# Side-chain replacements in a minibinder against a MarR family regulator

The target is a bacterial MarR family transcriptional regulator.

Target sequence: MAQTPRVQIRRIYDDPEDSDGARILVDRLWPRGISKDRAQLTDWCKEVAPSTDLRKWYSHDPARFDEFADRYRTELTSDDEQKAALQKLKSFVAEGPVTLLTATKEPKISEAEVLLRMLTGH

Starting binder sequence: SYIRSLLYRVNIYYRRMFARLRRVLAQGGSPAALFAFYAETAREVGLSDEEAEEFARYVEREGGGRELAAWEVIMLLRRFIKERRRQ

The predicted pose of the binder on its target:
Amino acid sequence: MAQTPRVQIRRIYDDPEDSDGARILVDRLWPRGISKDRAQLTDWCKEVAPSTDLRKWYSHDPARFDEFADRYRTELTSDDEQKAALQKLKSFVAEGPVTLLTATKEPKISEAEVLLRMLTGH
Amino acid sequence: SYIRSLLYRVNIYYRRMFARLRRVLAQGGSPAALFAFYAETAREVGLSDEEAEEFARYVEREGGGRELAAWEVIMLLRRFIKERRRQ
Repeated sequence: MAQTPRVQIRRIYDDPEDSDGARILVDRLWPRGISKDRAQLTDWCKEVAPSTDLRKWYSHDPARFDEFADRYRTELTSDDEQKAALQKLKSFVAEGPVTLLTATKEPKISEAEVLLRMLTGH
Repeated sequence: SYIRSLLYRVNIYYRRMFARLRRVLAQGGSPAALFAFYAETAREVGLSDEEAEEFARYVEREGGGRELAAWEVIMLLRRFIKERRRQ
């Protein structure tokens, strides 16, 4: 019980673990090949995802990640819907461990990584 | 699929379980009240009355006498469902 990080990222395709805590999908679109029964989600927080324009501009280009992260953080602190979704994520973290789930192949340069840093930043 | 249905309900009731546990603790958190909370939590996700009592005893054993947070009770419920439903 004691060794799980407070907030972690896993791919939604990884098998759920009992110690995942709140399992929250942060992708805007439902991942291919995963049923709701298999995902075992606590919540699908799609409203926290980057704007469509930002996502299309980024195109998961590693050279753009730092700028993407800055622009995404700005969205999360200024857009009412994304702000409310971020606050919901923070409320889950206050209650216990959280696992952010994404279908993205490279989580380290995904929106989930930006969220992880915001949820754990002090 | 029955096991996955149960686990699905555990996940969607997560926050309700947290609120209920806080209420029990605010009222003193007696061993009897906690046992009832564990059993009711199990019944809420679809376990039978007998299974709910088994779960409450399981929590008492696995918790080691500690005051458990809601997420720990939920973790034990997931584990219980998987362990007790293996054929």

All structures and binding effects described here are computed predictions, not measurements.

## S5R

Q: What happens when S5, in helix 1 of the binder, becomes arginine?

A: Predicted affinity rises sharply. S5 has no lasting contact with the target, and R5 only brushes target D37. Attraction between opposite charges may help, though so light a contact hardly explains the size of the gain. This candidate becomes the parent, the best design so far, on which the next replacement is made and judged.

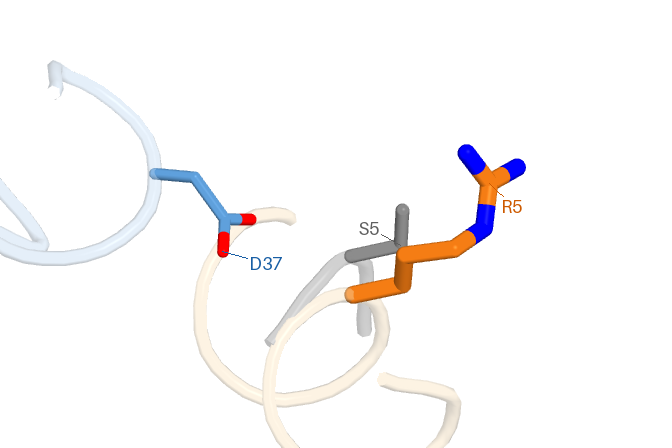
The S5R site, with the old binder side chain in gray, the new one in orange and target D37 in blue. In every panel, a dashed line is a polar contact in that particular model; the text counts only contacts that most of the models share.

## R15L

Q: How does leucine fare in place of R15 in binder helix 1?

A: The candidate is predicted to bind far more weakly. R15 hydrogen-bonds to target S91, lies against F92 and forms a salt bridge with E95. Leucine cannot supply the polar interactions, a likely cause, although the new complex cannot be modelled reliably. The parent stays.

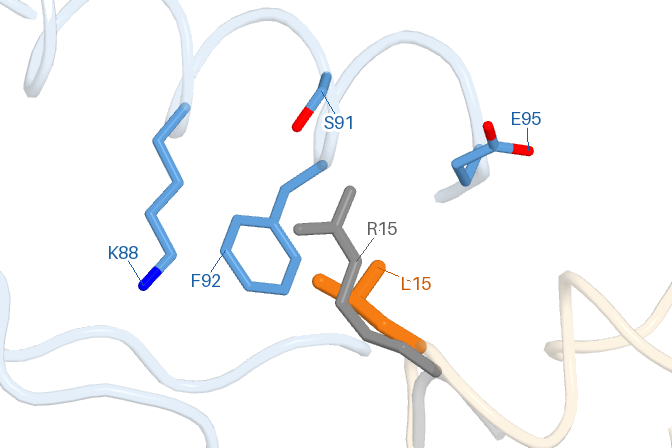
R15L beside target K88, S91, F92 and E95.

## W71L

Q: What follows from exchanging W71, in binder helix 4, for leucine?

A: Predicted affinity falls steeply. W71 rests on target P97, and proline rings often pair well with aromatic faces. Leucine may be too small to cover this spot, but the candidate's placement is too uncertain to confirm that. W71 is kept.

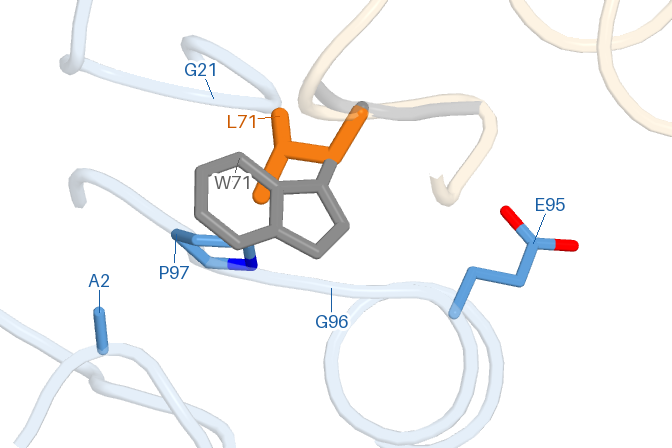
W71L overlaid on the parent's pose, with target A2, G21, E95, G96 and P97.

## R15N

Q: How does asparagine, a small polar residue, compare with R15 in binder helix 1?

A: It underperforms badly in silico and is not kept. No dependable binding arrangement emerges. Asparagine is short and uncharged, so it probably cannot span target S91, F92 and E95 as arginine does. Polarity alone seems insufficient.

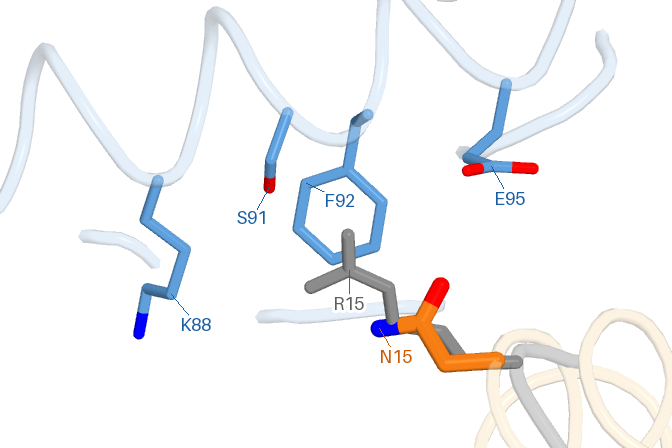
R15N with target K88, S91, F92 and E95.

## R4D

Q: What does reversing the charge with R4D, early in binder helix 1, do?

A: The replacement is predicted to be strongly deleterious. R4 lies along target D37 and R38, despite sharing a positive charge with R38. Aspartate might seem a better partner, yet it leaves those residues and only grazes target Q40. Lost packing and repulsion from D37 are plausible causes. R4 stays.

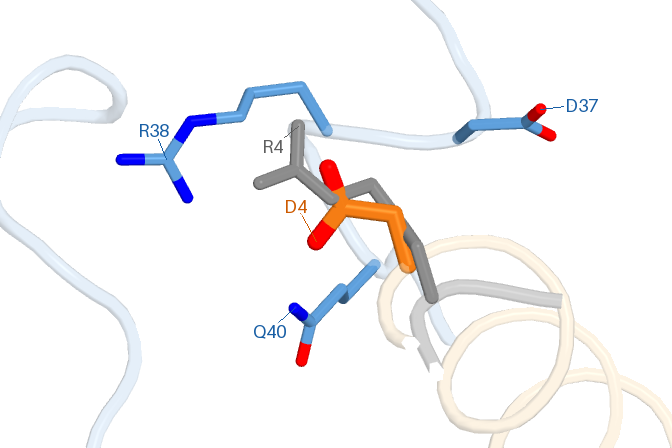
R4D near target D37, R38 and Q40.

## Y14I

Q: Y14 in binder helix 1 becomes isoleucine. How does the candidate compare?

A: Its predicted affinity is much lower, so Y14 remains. Tyrosine fits against target G21, A22 and T42 and hydrogen-bonds to the A22 backbone. Isoleucine has neither the ring nor the hydroxyl, which probably matters, though its own contacts cannot be assigned with confidence.

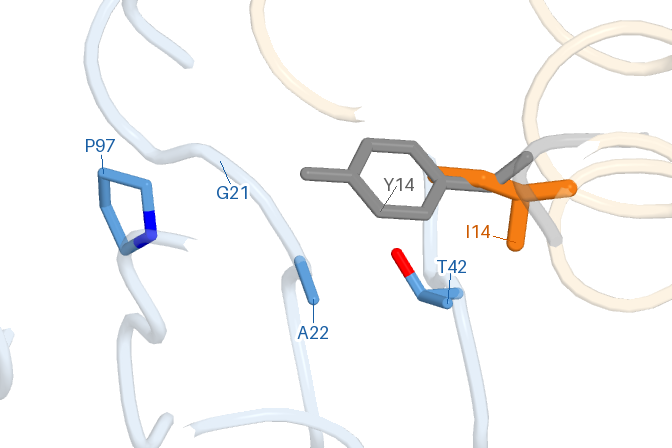
Y14I among target G21, A22, T42 and P97.

## L7M

Q: What is the effect of methionine in place of L7 in binder helix 1?

A: Predicted affinity falls, and the parent keeps L7. Both side chains sit against target Q40, so the contacts do not explain the difference. Flexible methionine may cost more to hold in place.

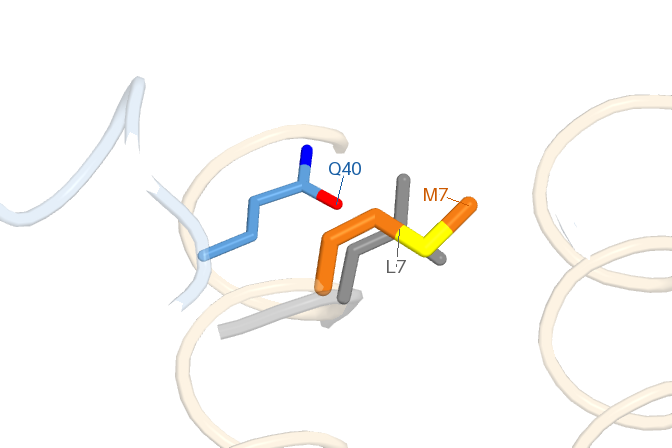
L7M next to target Q40.

## F18V

Q: What happens when F18 in binder helix 1 shrinks to valine?

A: The candidate is predicted to bind more tightly. Valine leans on target E95 just as phenylalanine does, so the ring is not needed for that contact. A compact side chain may fit more easily beside the glutamate, though the contacts reveal no clear cause. The new parent carries S5R and F18V.

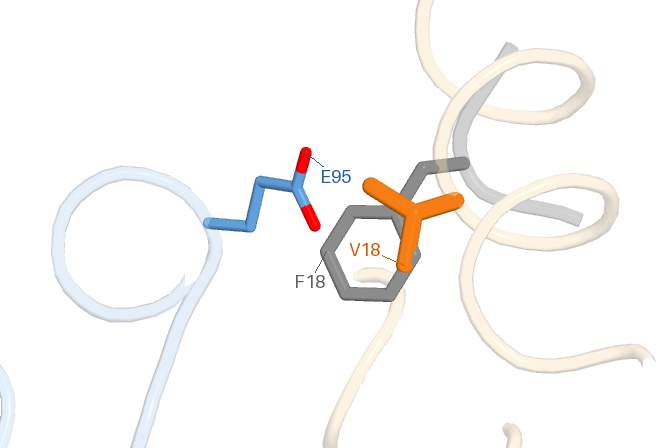
F18V beside target E95.

## R22D

Q: How does the charge reversal R22D, further along binder helix 1, turn out?

A: It is predicted to be neutral and is not carried forward. R22 only skims target A94 and E95, and D22 makes no persistent contact. Elsewhere, binder M75 gains packing against target M1. Position 22 appears peripheral.

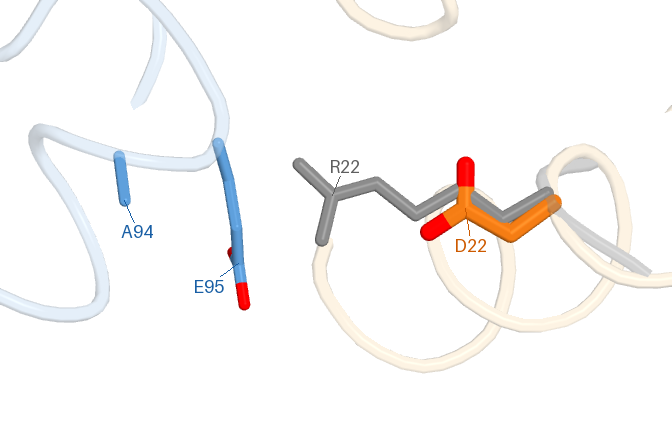
R22D with target A94 and E95.

## R15I

Q: What does branched, hydrophobic isoleucine do in place of R15 in binder helix 1?

A: Predicted affinity falls a long way. I15 still meets target F92 but loses the hydrogen bond to S91 and the salt bridge with E95. Binder N11 gains a hydrogen bond to target Q40, and binder R22 pairs with E95, apparently without making up the loss. The parent is unchanged.

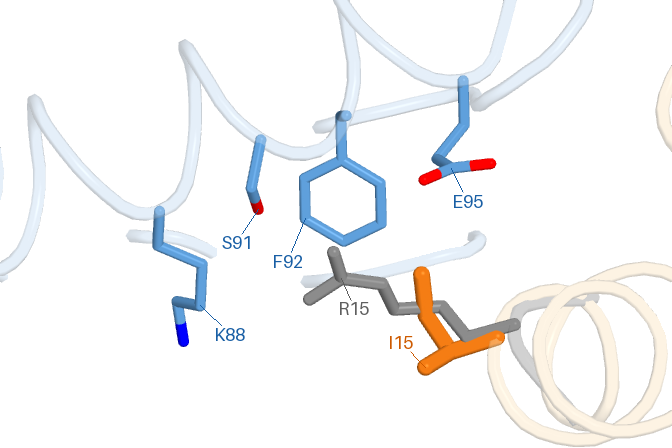
R15I facing target K88, S91, F92 and E95.

## M75A

Q: What comes of trimming M75, in binder helix 4, to alanine?

A: Predicted affinity is about the same. Methionine lies across target D18 and S19, which alanine scarcely reaches. Hydrophobic packing on this polar stretch of loop therefore seems to add little. The parent retains M75.

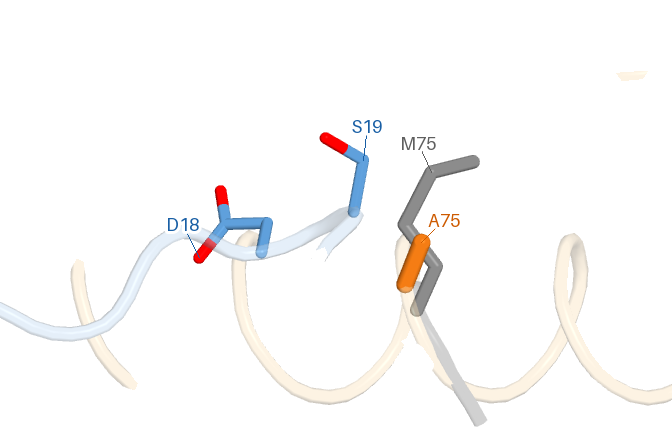
M75A near target D18 and S19.

## R78L

Q: How does the binder respond when R78 in helix 4 becomes leucine?

A: It is predicted to bind much more weakly. R78 touches target D18 and hydrogen-bonds to the backbone at D18 and G21. Leucine has no side-chain donors for the loop's carbonyl oxygens, a plausible explanation, although the candidate's bound position is unresolved. R78 is retained.

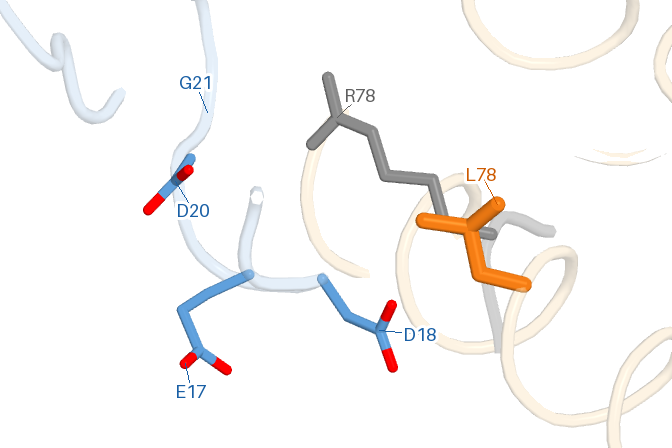
R78L overlaid on the parent's pose, with target E17, D18, D20 and G21.

## N11F

Q: What is the result of putting phenylalanine at N11 in binder helix 1?

A: The candidate greatly underperforms the parent in silico and is dropped. N11 nestles against target Q40 and hydrogen-bonds to its backbone. F11 contacts target R23 and Q40, with a backbone hydrogen bond to T42.

Other contacts shift too. Binder L7 leaves target Q40, and binder M75 leaves S19. Binder R78 trades its bond to the target D18 backbone for a salt bridge with D18 and a hydrogen bond to Q40. The ring may be unsettling the interface while removing a useful polar anchor.

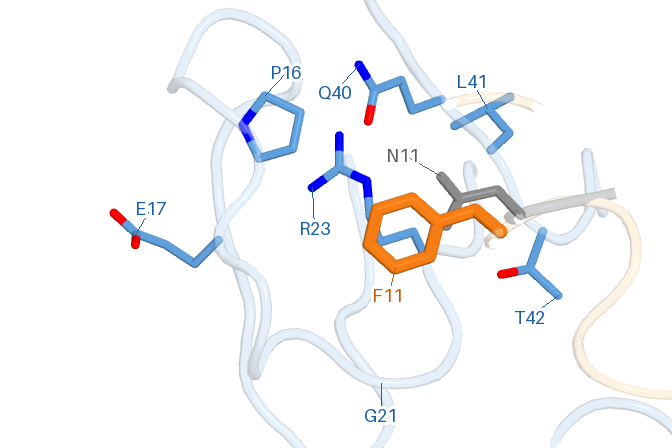
N11F with nearby target residues including R23, Q40, L41 and T42.

## I74Q

Q: I74 in binder helix 4 becomes glutamine. What changes?

A: Predicted affinity is higher. Isoleucine has no stable target contact, whereas glutamine hydrogen-bonds to the backbone of target G21. An amide suits exposed loop backbone, which may explain the gain.

Nearby, binder R78 exchanges its backbone bonds at target D18 and G21 for a D18 salt bridge and a Q40 hydrogen bond. Binder R79 settles against D18, and binder Y14 loses touch with G21. I74Q joins S5R and F18V in the parent.

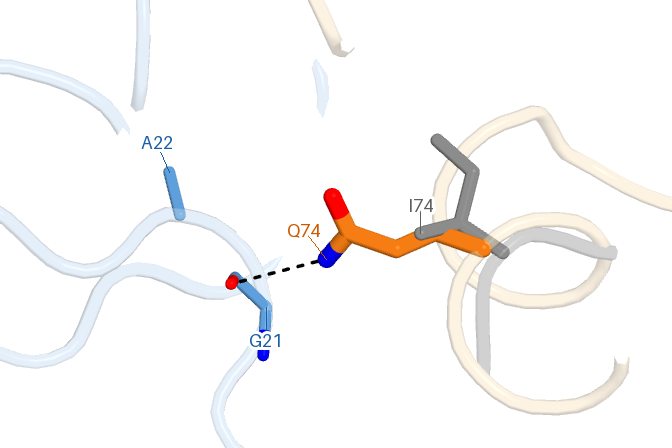
I74Q beside target G21 and A22.

## L7F

Q: How does enlarging L7, in binder helix 1, to phenylalanine work out?

A: Predicted affinity is far lower, so L7 stays. Either residue contacts target Q40, but binder Q74 now loses its bond to target G21, and binder R78 loses its D18 salt bridge and Q40 hydrogen bond. Together with L7M, this suggests that leucine's shape matters beyond its hydrophobicity.

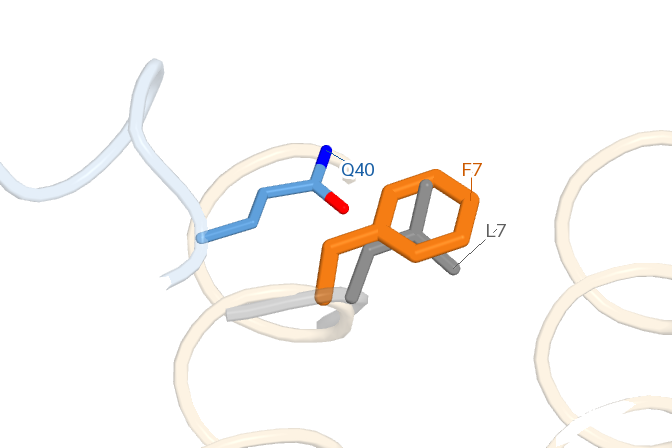
L7F next to target Q40.

## R4W

Q: What does tryptophan do in place of R4 in binder helix 1?

A: It is predicted to be highly deleterious and is not adopted. W4 keeps contact with target R38 and removes the like-charge pairing, but gives up D37. Binder Q74 loses its bond to target G21, and binder R78 its polar links to D18 and Q40. As with R4D, losing a long, positive side chain near D37 seems to outweigh any relief of repulsion.

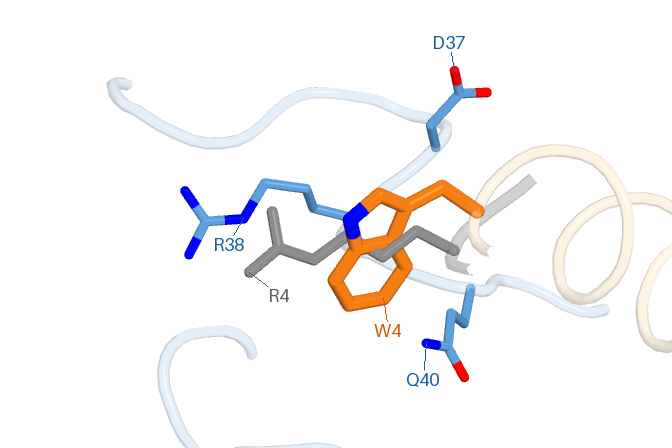
R4W near target D37, R38 and Q40.

## N11F with Q74 present

Q: How does N11F in binder helix 1 fare now that the parent carries Q74?

A: Predicted affinity again falls sharply, and N11 is kept. F11 touches target D20, R23 and Q40 and makes a backbone hydrogen bond to T42, but asparagine's bond to the Q40 backbone is gone.

Binder Y8 gains contact with target Q40 as binder L7 loses it. Binder Y14 leaves target T42 and bonds to the E95 backbone, while binder Q74 releases G21. The new contacts seem a poor substitute for the original fit.

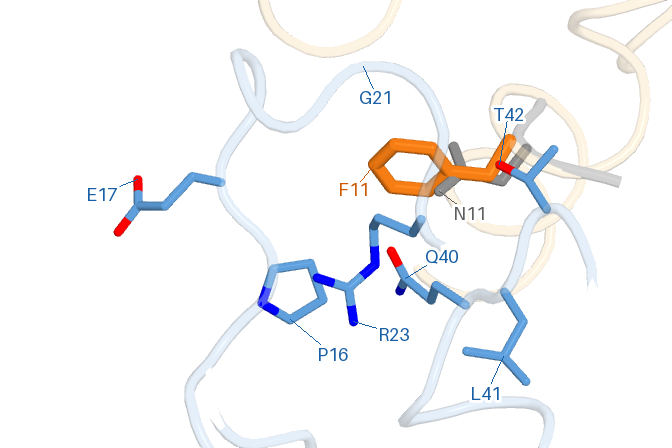
N11F with surrounding target residues including G21, R23, Q40 and T42.

## R15L with V18 and Q74 present

Q: What does R15L in binder helix 1 do in the current parent?

A: The candidate is predicted to bind far more weakly, so R15 stays. L15 keeps the contact with target F92 but not the polar links to S91 and E95.

Binder Y14 gains contact with target F92, binder W71 reaches G96, and binder R22 pairs with E95. Meanwhile, binder Q74 loses its G21 bond, and binder M75 and R78 lose packing on target S19 and D18, respectively. As with isoleucine, covering F92 appears insufficient without arginine's charged tip.

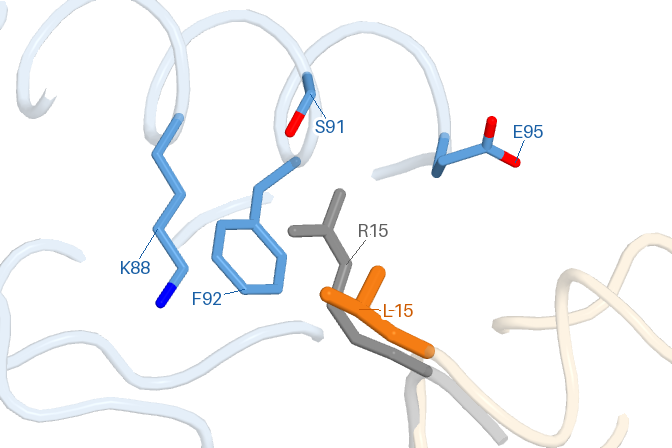
R15L alongside target K88, S91, F92 and E95.

## R79L

Q: What happens when R79 in binder helix 4 is replaced by leucine?

A: The candidate underperforms by a wide margin in silico. R79 rests against target D18, which leucine hardly contacts, and binder L7 also slips off target Q40. Although R79 forms no salt bridge in this parent, its positive charge probably suits the acidic loop. The parent stands.

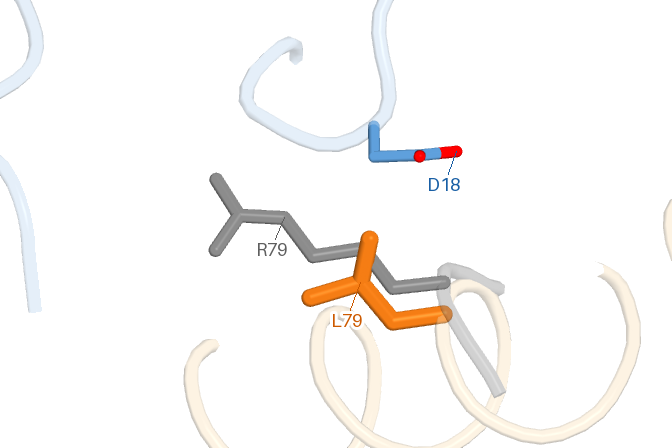
R79L beside target D18.

## The resulting design

The best design overall carries S5R, F18V and I74Q. It is predicted to bind far more tightly than the starting binder, and its interface is modelled with confidence.

Final binder sequence: SYIRRLLYRVNIYYRRMVARLRRVLAQGGSPAALFAFYAETAREVGLSDEEAEEFARYVEREGGGRELAAWEVQMLLRRFIKERRRQ

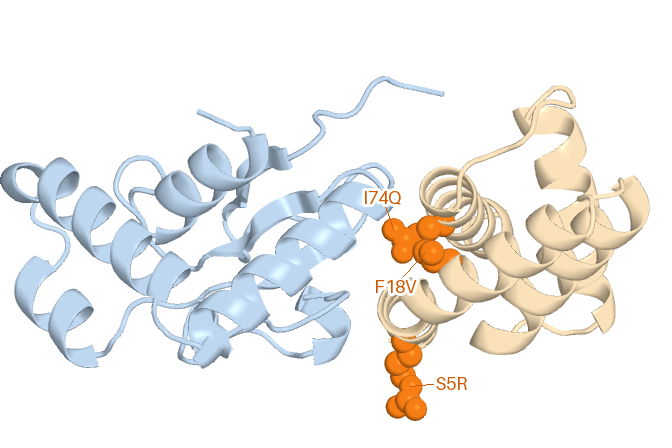
The whole final complex, with the target in pale blue, the binder in pale orange and side chains that differ from the start as orange spheres.

## What this target wants from a binder

On binder helix 1, the predictions favor arginine at 15, where it combines packing on target F92 with polar bonds to S91 and E95. They also favor tyrosine at 14 against target T42, and asparagine at 11 and leucine at 7 against Q40. Arginines are preferred at 4 and 5 near target D37, and compact valine over phenylalanine at 18.

On binder helix 4, they favor tryptophan at 71 over target P97 and glutamine at 74 for the G21 backbone. Arginines at 78 and 79 suit target D18. Binder K82 also pairs with D18, and binder Y8 in helix 1 lies against target K36 and D37, but neither is tested by replacement. Binder positions 22 and 75 tolerate the replacements tried.

The predictions argue against removing the positive charge at binder positions 4, 15, 78 or 79, and against exchanging the aromatic rings at 14 and 71 for smaller aliphatic groups. They also disfavor phenylalanine at 7 or 11 and methionine at 7. On this largely polar surface, they favor well-placed charges and hydrogen bonds over added hydrophobic bulk.